Client: My target is a DUF1905 domain-containing protein from Cryobacterium. The site spans strands, loops and a little helix.

Target sequence: MGPTFTFTAALWEYSGTGAWFFVSVPADQAEDIRTLTDGRRGGFGSVKVAAALNRSRWSTSLFPSSEEGTFVLPVKKAIRQAEGVGAGDPVTIVLELLL

Starting antibody Fv: VH: EVQLVESGGGLVQPGGSLRLSCAASGFTFSKYEMNWVRQAPGKGLEWVGEIRSKSNSYTTHYAESVKGRFTISRDDSKNSLYLQMNSLKTEDTAVYYCARVYNDDEDYSFGLGALDPWGQGTTVTVSS VL: DIVMTQTPLSLSVTPGQPASISCKSSQSPKDKHSIILVNWVLQKPGQSPQRLIYEDLPGDSGVPDRFSGSGSGTDFTLKISRVEAEDVGVYYCMQSVEYTTFGQGTKLEIK

Predicted complex (target, then binder):
Amino acid sequence: MGPTFTFTAALWEYSGTGAWFFVSVPADQAEDIRTLTDGRRGGFGSVKVAAALNRSRWSTSLFPSSEEGTFVLPVKKAIRQAEGVGAGDPVTIVLELLL
Amino acid sequence: EVQLVESGGGLVQPGGSLRLSCAASGFTFSKYEMNWVRQAPGKGLEWVGEIRSKSNSYTTHYAESVKGRFTISRDDSKNSLYLQMNSLKTEDTAVYYCARVYNDDEDYSFGLGALDPWGQGTTVTVSS
Amino acid sequence: DIVMTQTPLSLSVTPGQPASISCKSSQSPKDKHSIILVNWVLQKPGQSPQRLIYEDLPGDSGVPDRFSGSGSGTDFTLKISRVEAEDVGVYYCMQSVEYTTFGQGTKLEIK
Repeated sequence: MGPTFTFTAALWEYSGTGAWFFVSVPADQAEDIRTLTDGRRGGFGSVKVAAALNRSRWSTSLFPSSEEGTFVLPVKKAIRQAEGVGAGDPVTIVLELLL
Repeated sequence: EVQLVESGGGLVQPGGSLRLSCAASGFTFSKYEMNWVRQAPGKGLEWVGEIRSKSNSYTTHYAESVKGRFTISRDDSKNSLYLQMNSLKTEDTAVYYCARVYNDDEDYSFGLGALDPWGQGTTVTVSS
Repeated sequence: DIVMTQTPLSLSVTPGQPASISCKSSQSPKDKHSIILVNWVLQKPGQSPQRLIYEDLPGDSGVPDRFSGSGSGTDFTLKISRVEAEDVGVYYCMQSVEYTTFGQGTKLEIK
């Protein structure tokens, strides 16, 4: 079992194409994740995670936001529909790093 | 099998009009944003414009070089994408591709904003 | 507008040797979260463009493992660990954050 993080953040809509939605990892947890994953990140600095939101569970990657020094978690449409969440809604996320 | 097939290319004089079609099959067309991309002879790829999905109200955006002259539309009931080209210029001579934008309904293993698949292209020649 | 600048514009590589293509964006996107995600497109001679690689999941689209993408911020790289004859073509980077823009292309040839 890898390191686990829990946080609440607002869901936001990506401005680019593809209709993607993300949550941002809080800065202090992002720093911890960056430290724990140093030398172990994928292409473009991604980190594989197991994610949970309410009753939903899925596997995905964290992607770095280089300008803000944080990571973002994509929340795919099937999860948003199952949990009834949209842009602006606070969500509580549990992440397990898959190192 | 996911497939895109363009048609409607041909020879047209400057100032003329032409309408391109892109027939889609093998996926739920109405869920996807679609792009037009062109390639002038011996040149690189140039984005022409996009049309968003039904859930994003079919909004369109265009490259500055074609804005006001080209119109992108779609008919989800026919799984078809269109490019209406008016006031054509010699600079519009190119192979025109349609391409699908992957969206957040897909398995996360695909890239954000990737174009896949691409059609085989249809050639538009604007010449006196 | 986000300009994607590729270097080099042309490569001539001995089979079996590595190759590297750089792509630089002119700015971070104006999105409040400042994410730029870069995809790579290959156009083999006489063919339409095809998706080559996105972000960090090489191989999940049928792309050979010798291709890998990396980068952060505004600097992105496509690497080919061992170039094969079938790899000839023009490689484009692209961004889809602020509409879509392509790099100028990098032509890969075999020596």

Consultant: Every structure and binding effect we discuss is predicted, with no measurement behind it. Residues are numbered sequentially along each chain.

Client: The first round pairs heavy Asp104→Ile with heavy Tyr108→His in CDR-H3. Asp104 has a salt bridge to target Arg80, rests against Trp20 and shares backbone hydrogen bonds with Gly18 and Lys77. Tyr108 has no lasting contact.

Consultant: The pair is expected to hurt, so the starting design stays. The variant cannot be placed reliably. Losing the salt bridge is a plausible cause, but neither mutation is isolated.

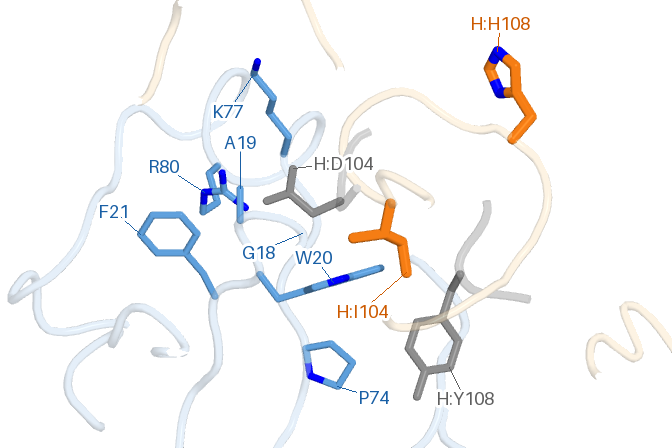
Heavy Asp104→Ile and Tyr108→His are overlaid on the earlier pose near target Trp20 and Arg80, with old side chains gray, new ones orange and target residues blue. Each close-up shows one of several predicted models, with close polar atoms joined by dashes; the description keeps to bonds found in a majority of the models.

Client: What about light Ser34→Gly in CDR-L1? The serine grazes target Ser65.

Consultant: Computed binding goes up, making this the best design so far. Glycine skims target Pro64, Ser65 and Ser66, while heavy Tyr102 and Phe110 gain contact with target Trp20. Removing the side chain may let the loop settle more comfortably.

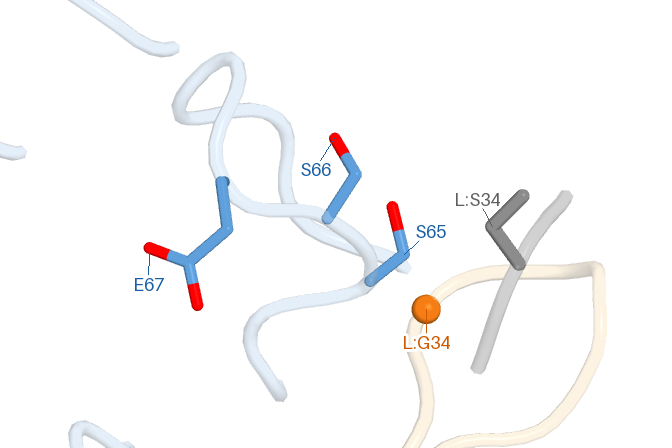
Light Ser34→Gly is shown beside target Ser65, Ser66 and Glu67.

Client: Next are heavy Asn56→Arg in CDR-H2 and light Asp56→Glu in CDR-L2. The asparagine has no regular partner; the aspartate meets target Gly42 and hydrogen-bonds to the Gly43 backbone.

Consultant: Together they are predicted to stabilize the complex, and both are kept. Arginine forms a salt bridge with target Glu13 and hydrogen bonds to the backbone of Tyr14, Ser15, Gly16 and Gly18. Glutamate engages target Gly43, Phe44 and Ser46. Arginine's reach and many hydrogen-bond donors probably suit that exposed loop.

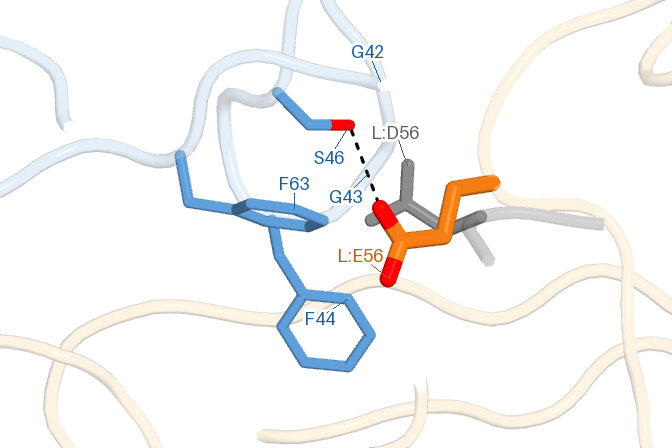
Light Asp56→Glu appears with target Gly42, Gly43, Phe44 and Ser46.

Client: And heavy Lys31→Asp with heavy Tyr108→Asp? Lys31, in CDR-H1, lies near target Lys77, while Tyr108 still lacks a partner.

Consultant: This variant comes out ahead in the prediction, and both mutations carry forward. Asp31 makes a salt bridge to target Lys77; Asp108 finds no stable contact. Turning repulsion into attraction is the likeliest explanation, though the two effects are not separated.

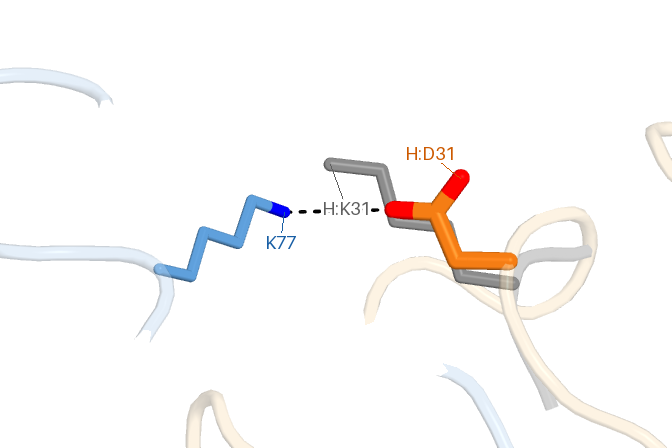
Heavy Lys31→Asp is drawn with target Lys77.

Client: How do heavy Asp105→Glu and light Ile35→Leu fare? Asp105 has a salt bridge to target Lys77, and Ile35 brushes target Tyr14, Pro64 and Val72.

Consultant: Computed binding is about the same, so neither is adopted. Glutamate keeps the bridge, and leucine lies against target Tyr14 and Phe22. Each preserves its chemical character, which may explain the tie.

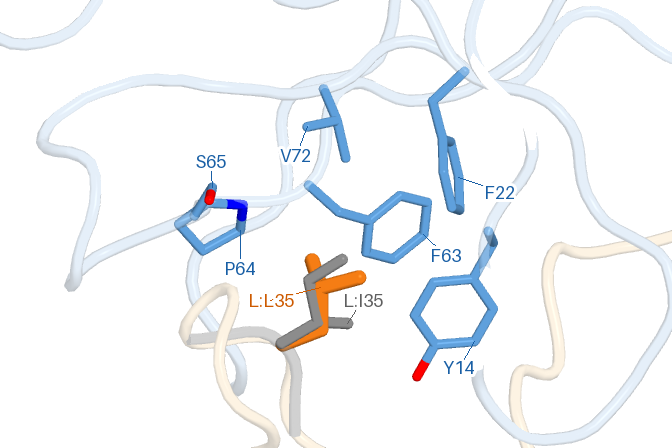
Light Ile35→Leu sits among target Tyr14, Phe22 and Val72.

Client: This round combines heavy Ser109→Pro and light Leu57→Pro. The serine has no persistent contact, and the leucine only just reaches target Lys48.

Consultant: The combination is more likely to bind, by the model, and becomes the best design so far. Heavy Pro109 rests on target Phe63, while light Pro57 has no settled partner. Proline might add a nonpolar contact or stiffen a loop, but neither mutation can take the credit alone.

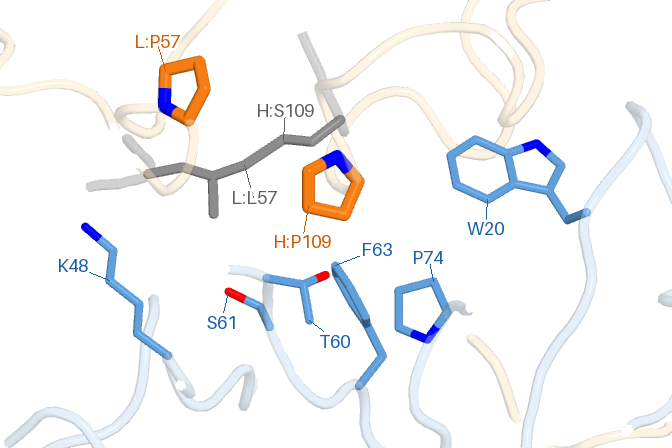
Heavy Ser109→Pro and light Leu57→Pro are shown with target Trp20, Lys48 and Phe63.

Client: Suppose light Glu56→Asp and light Pro57→Leu restore the starting residues. Glu56 now only grazes target Lys48, and Pro57 holds nothing.

Consultant: The prediction is essentially level, so Glu56 and Pro57 stay. Aspartate grazes the same lysine, and leucine makes no lasting contact. This suggests that their heavy-chain companions mattered more in the earlier pairs.

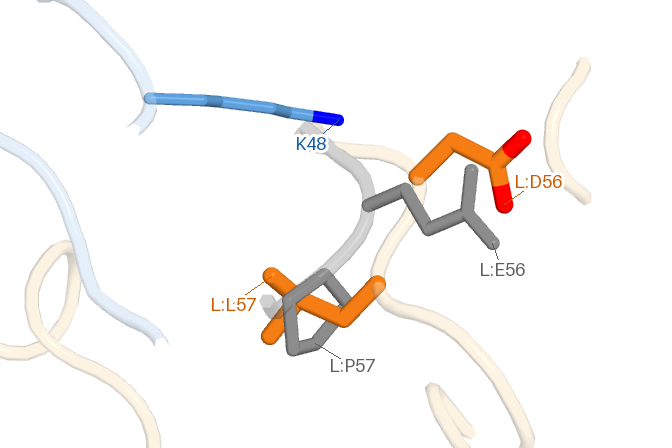
Light Glu56→Asp and Pro57→Leu appear near target Lys48.

Client: What of light Ile35→Leu with light Pro58→Asn? Ile35 currently contacts target Phe22 and Val72; Pro58 lies against target Ser59 and Thr60.

Consultant: They are expected neither to help nor to hurt, and are left out. Leucine meets target Tyr14 and Phe22, while asparagine loses the proline's contacts. Those contacts appear dispensable.

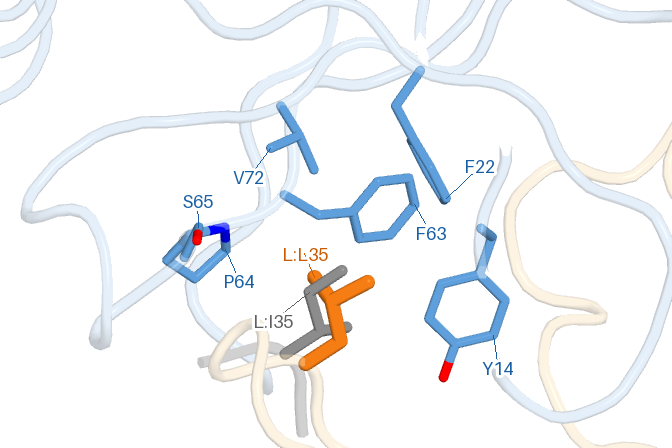
Light Ile35→Leu is pictured with target Tyr14, Phe22 and Val72.

Client: Now take heavy Phe110→Leu and light Val38→Leu. Phe110 covers target Ser46, Ser61 and Phe63, and Val38 touches target Phe44.

Consultant: Computed binding hardly moves, and the design stays as it is. Heavy Leu110 only skims the ring's former partners, while light Leu38 keeps the Phe44 contact. New packing elsewhere, including heavy Leu112 against target Phe63, may compensate.

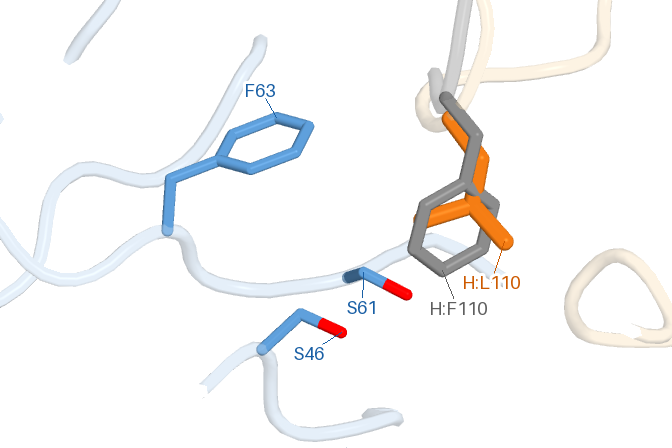
Heavy Phe110→Leu faces target Ser46, Ser61 and Phe63.

Client: What happens with heavy Pro109→Ser and light Gly34→Asn? The proline rests on target Phe63, and the glycine lightly meets Pro64, Ser65 and Ser66.

Consultant: That pair comes out behind in the prediction and is dropped. Serine just brushes target Trp20, and asparagine presses against Ser65 and Ser66. The salt bridge from heavy Asp107 to target Lys76 also disappears. A side chain at light 34 may shift the fit, although this round alone cannot assign blame.

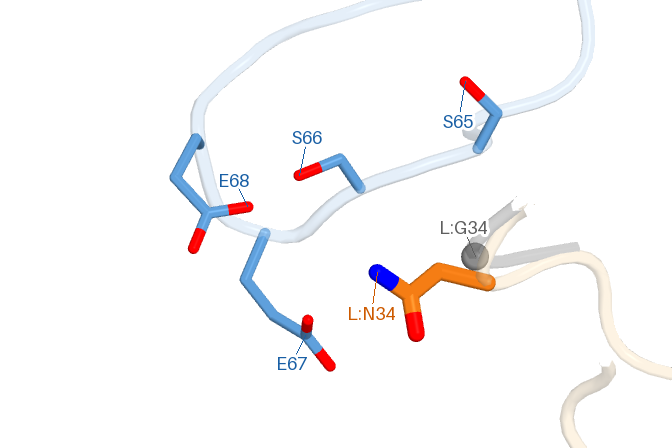
Light Gly34→Asn is drawn alongside target Ser65, Ser66, Glu67 and Glu68.

Client: And light Pro57→Leu alone, where the proline has no regular contact?

Consultant: Predicted binding is much the same, so proline remains. Leucine reaches target Arg41, Gly42 and Lys48, while light Pro58 loses target Thr60. Extra contact along this stretch seems to bring little.

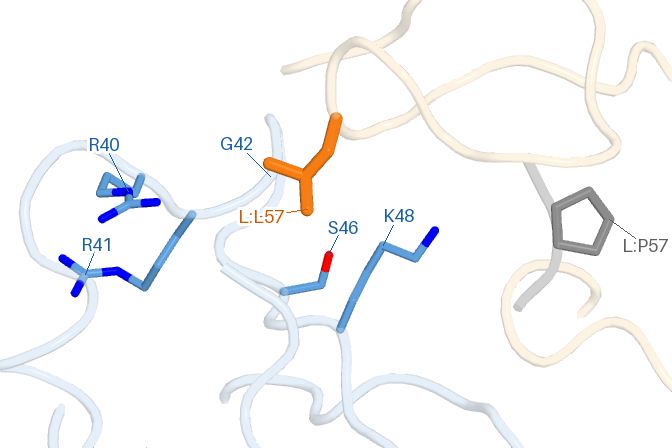
Light Pro57→Leu is shown near target Arg41, Gly42 and Lys48, with the old binder overlaid on the new pose.

Client: How about heavy Pro109→Ser by itself, replacing the ring that meets target Phe63?

Consultant: It comes out about even in the prediction, and Pro109 is retained. Serine has no stable contact, so the Phe63 contact seems unnecessary and does not by itself explain the gain from the two prolines. The result also points to light Gly34→Asn as the likelier liability when the two were paired.

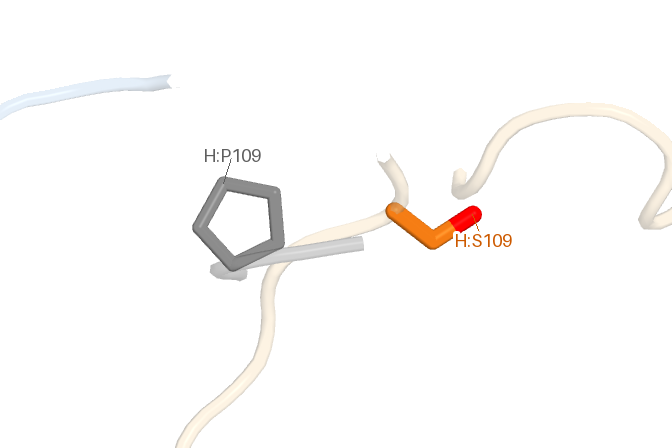
Heavy Pro109→Ser is shown with the old binder overlaid on the new pose and no target residue close enough to draw.

Client: The next round is heavy Asp104→Leu. Here the aspartate bridges to target Arg80, lies against Trp20 and Lys76, and hydrogen-bonds to the backbone of Ala19, Phe21 and Lys77.

Consultant: Computed binding goes down sharply, so aspartate stays. Leucine keeps the Ala19 backbone bond and contacts target Trp20, Pro74, Val75 and Lys76, but loses the salt bridge and the bonds to Phe21 and Lys77. Nonpolar contact apparently cannot replace that polar network.

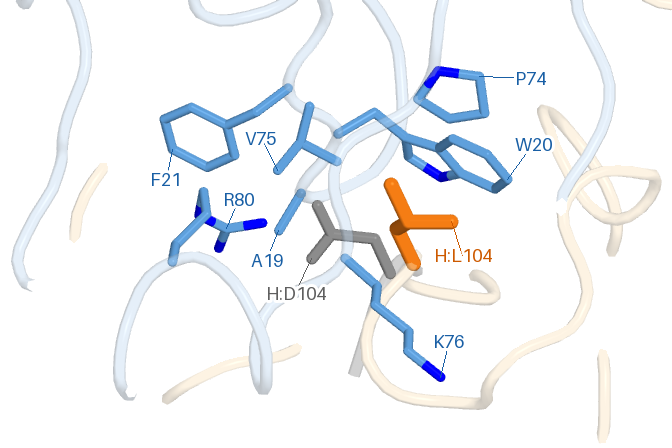
Heavy Asp104→Leu is surrounded by target Trp20, Phe21, Lys76 and Arg80.

Client: What about light Glu56→Asp with light Pro58→Phe? Glu56 brushes target Lys48, and Pro58 sits against Ser59 and Thr60.

Consultant: The variant is about as likely to bind, by the model, and is not carried forward. Aspartate makes a backbone hydrogen bond with target Lys48, and phenylalanine touches Ser59. This part of CDR-L2 again looks tolerant.

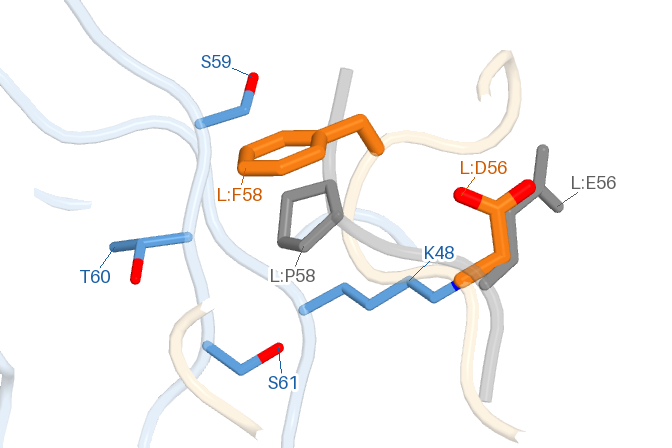
Light Pro58→Phe and Glu56→Asp appear with target Lys48, Ser59 and Thr60.

Client: Consider heavy Leu112→Phe and light Glu55→His. Leu112 nestles against target Tyr14 and Trp20; Glu55 makes glancing contact with target Gly42, Gly43, Ser46 and Lys48.

Consultant: They are predicted to destabilize the complex greatly, and neither is kept. Phenylalanine retains both aromatic partners and adds target Phe22, while histidine has no lasting contact. Heavy Val101 loses target Thr17, and light Val38 loses target Phe44. The larger ring may disturb the fit, or removing an acid near target Lys48 may be costly; the pair leaves this open.

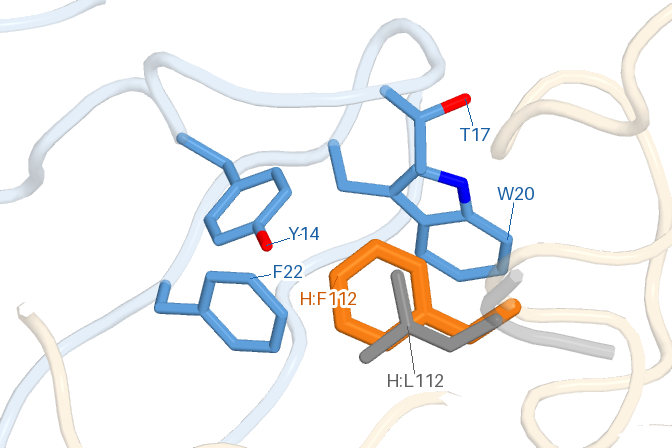
Heavy Leu112→Phe lies among target Tyr14, Thr17, Trp20 and Phe22.

Client: And heavy Asp104→Tyr with heavy Phe110→Ser? Asp104 has its backbone bonds and its bridge to target Arg80, and Phe110 covers target Ser46, Ser61 and Phe63.

Consultant: This version is less likely to bind, by the model, and is set aside. Tyrosine keeps backbone bonds with target Ala19 and Lys77 and adds a hydrogen bond to Thr60, but lacks the salt bridge. Serine loses the phenylalanine's contacts. Either loss could contribute.

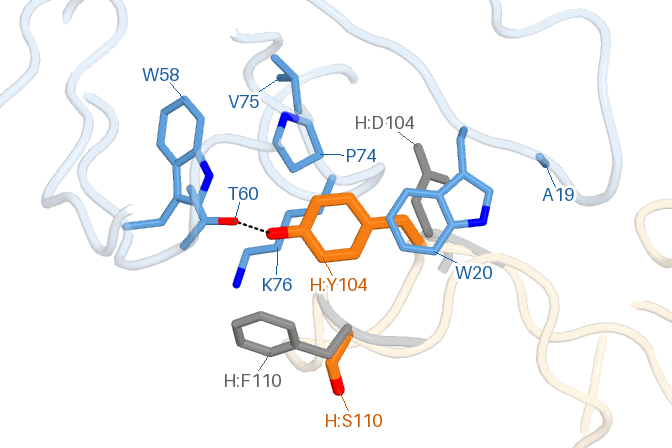
Heavy Asp104→Tyr and Phe110→Ser are drawn with target Ala19, Trp20, Thr60 and Lys76.

Client: What follows from heavy Asp104→Pro and light Pro58→Asn? The aspartate has the same network around target Arg80, and Pro58 touches target Ser59 and Thr60.

Consultant: The pair falls far behind in the prediction and is rejected. Heavy Pro104 retains only target Trp20, and light Asn58 has no steady partner. Proline lacks both the charge and a backbone NH. Since Asn58 appears in an earlier neutral pair, heavy 104 is the likelier cause.

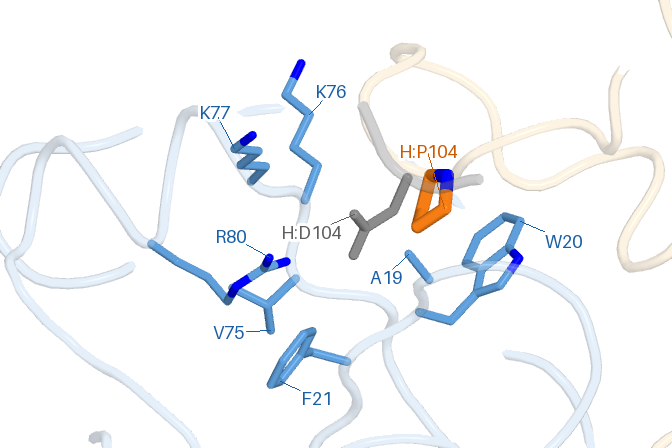
Heavy Asp104→Pro is shown near target Ala19, Trp20, Lys77 and Arg80.

Client: Which design ranks best overall?

Consultant: The one with heavy Lys31→Asp, Asn56→Arg, Tyr108→Asp and Ser109→Pro, plus light Ser34→Gly, Asp56→Glu and Leu57→Pro. It comes out far ahead of the start in the prediction, with a confidently modelled interface.

Its sequence is: VH: EVQLVESGGGLVQPGGSLRLSCAASGFTFSDYEMNWVRQAPGKGLEWVGEIRSKSRSYTTHYAESVKGRFTISRDDSKNSLYLQMNSLKTEDTAVYYCARVYNDDEDDPFGLGALDPWGQGTTVTVSS VL: DIVMTQTPLSLSVTPGQPASISCKSSQSPKDKHGIILVNWVLQKPGQSPQRLIYEEPPGDSGVPDRFSGSGSGTDFTLKISRVEAEDVGVYYCMQSVEYTTFGQGTKLEIK

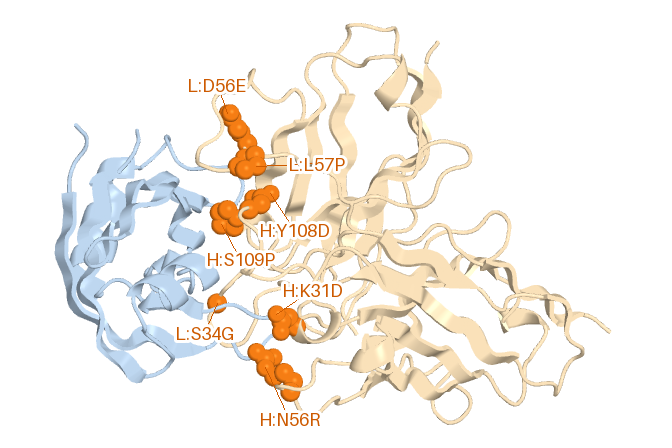
The whole final complex shows the target in pale blue, the binder in pale orange and side chains that differ from the start as orange spheres.

Client: So what does this target want from a binder?

Consultant: The predictions favor matched charges, most clearly aspartate at heavy 104, facing target Arg80 and nearby backbone. They also favor acids at heavy 31 and 105 near target Lys77, and arginine at heavy 56 for target Glu13 and the adjoining loop, though that evidence comes from paired mutations.

Around those, the favored design sets nonpolar side chains against the target's aromatics: heavy Leu112 on Tyr14 and Trp20, heavy Phe110 on Phe63, light Ile35 on Phe22 and light Val38 on Phe44. Leucine appears acceptable at the latter three. Glycine is preferred at light 34, while light 56 to 58 and heavy 109 allow some variation.

The predictions argue against replacing heavy Asp104 with a nonpolar or aromatic residue, putting a positive charge beside target Lys77, adding a side chain at light 34, or combining phenylalanine at heavy 112 with histidine at light 55.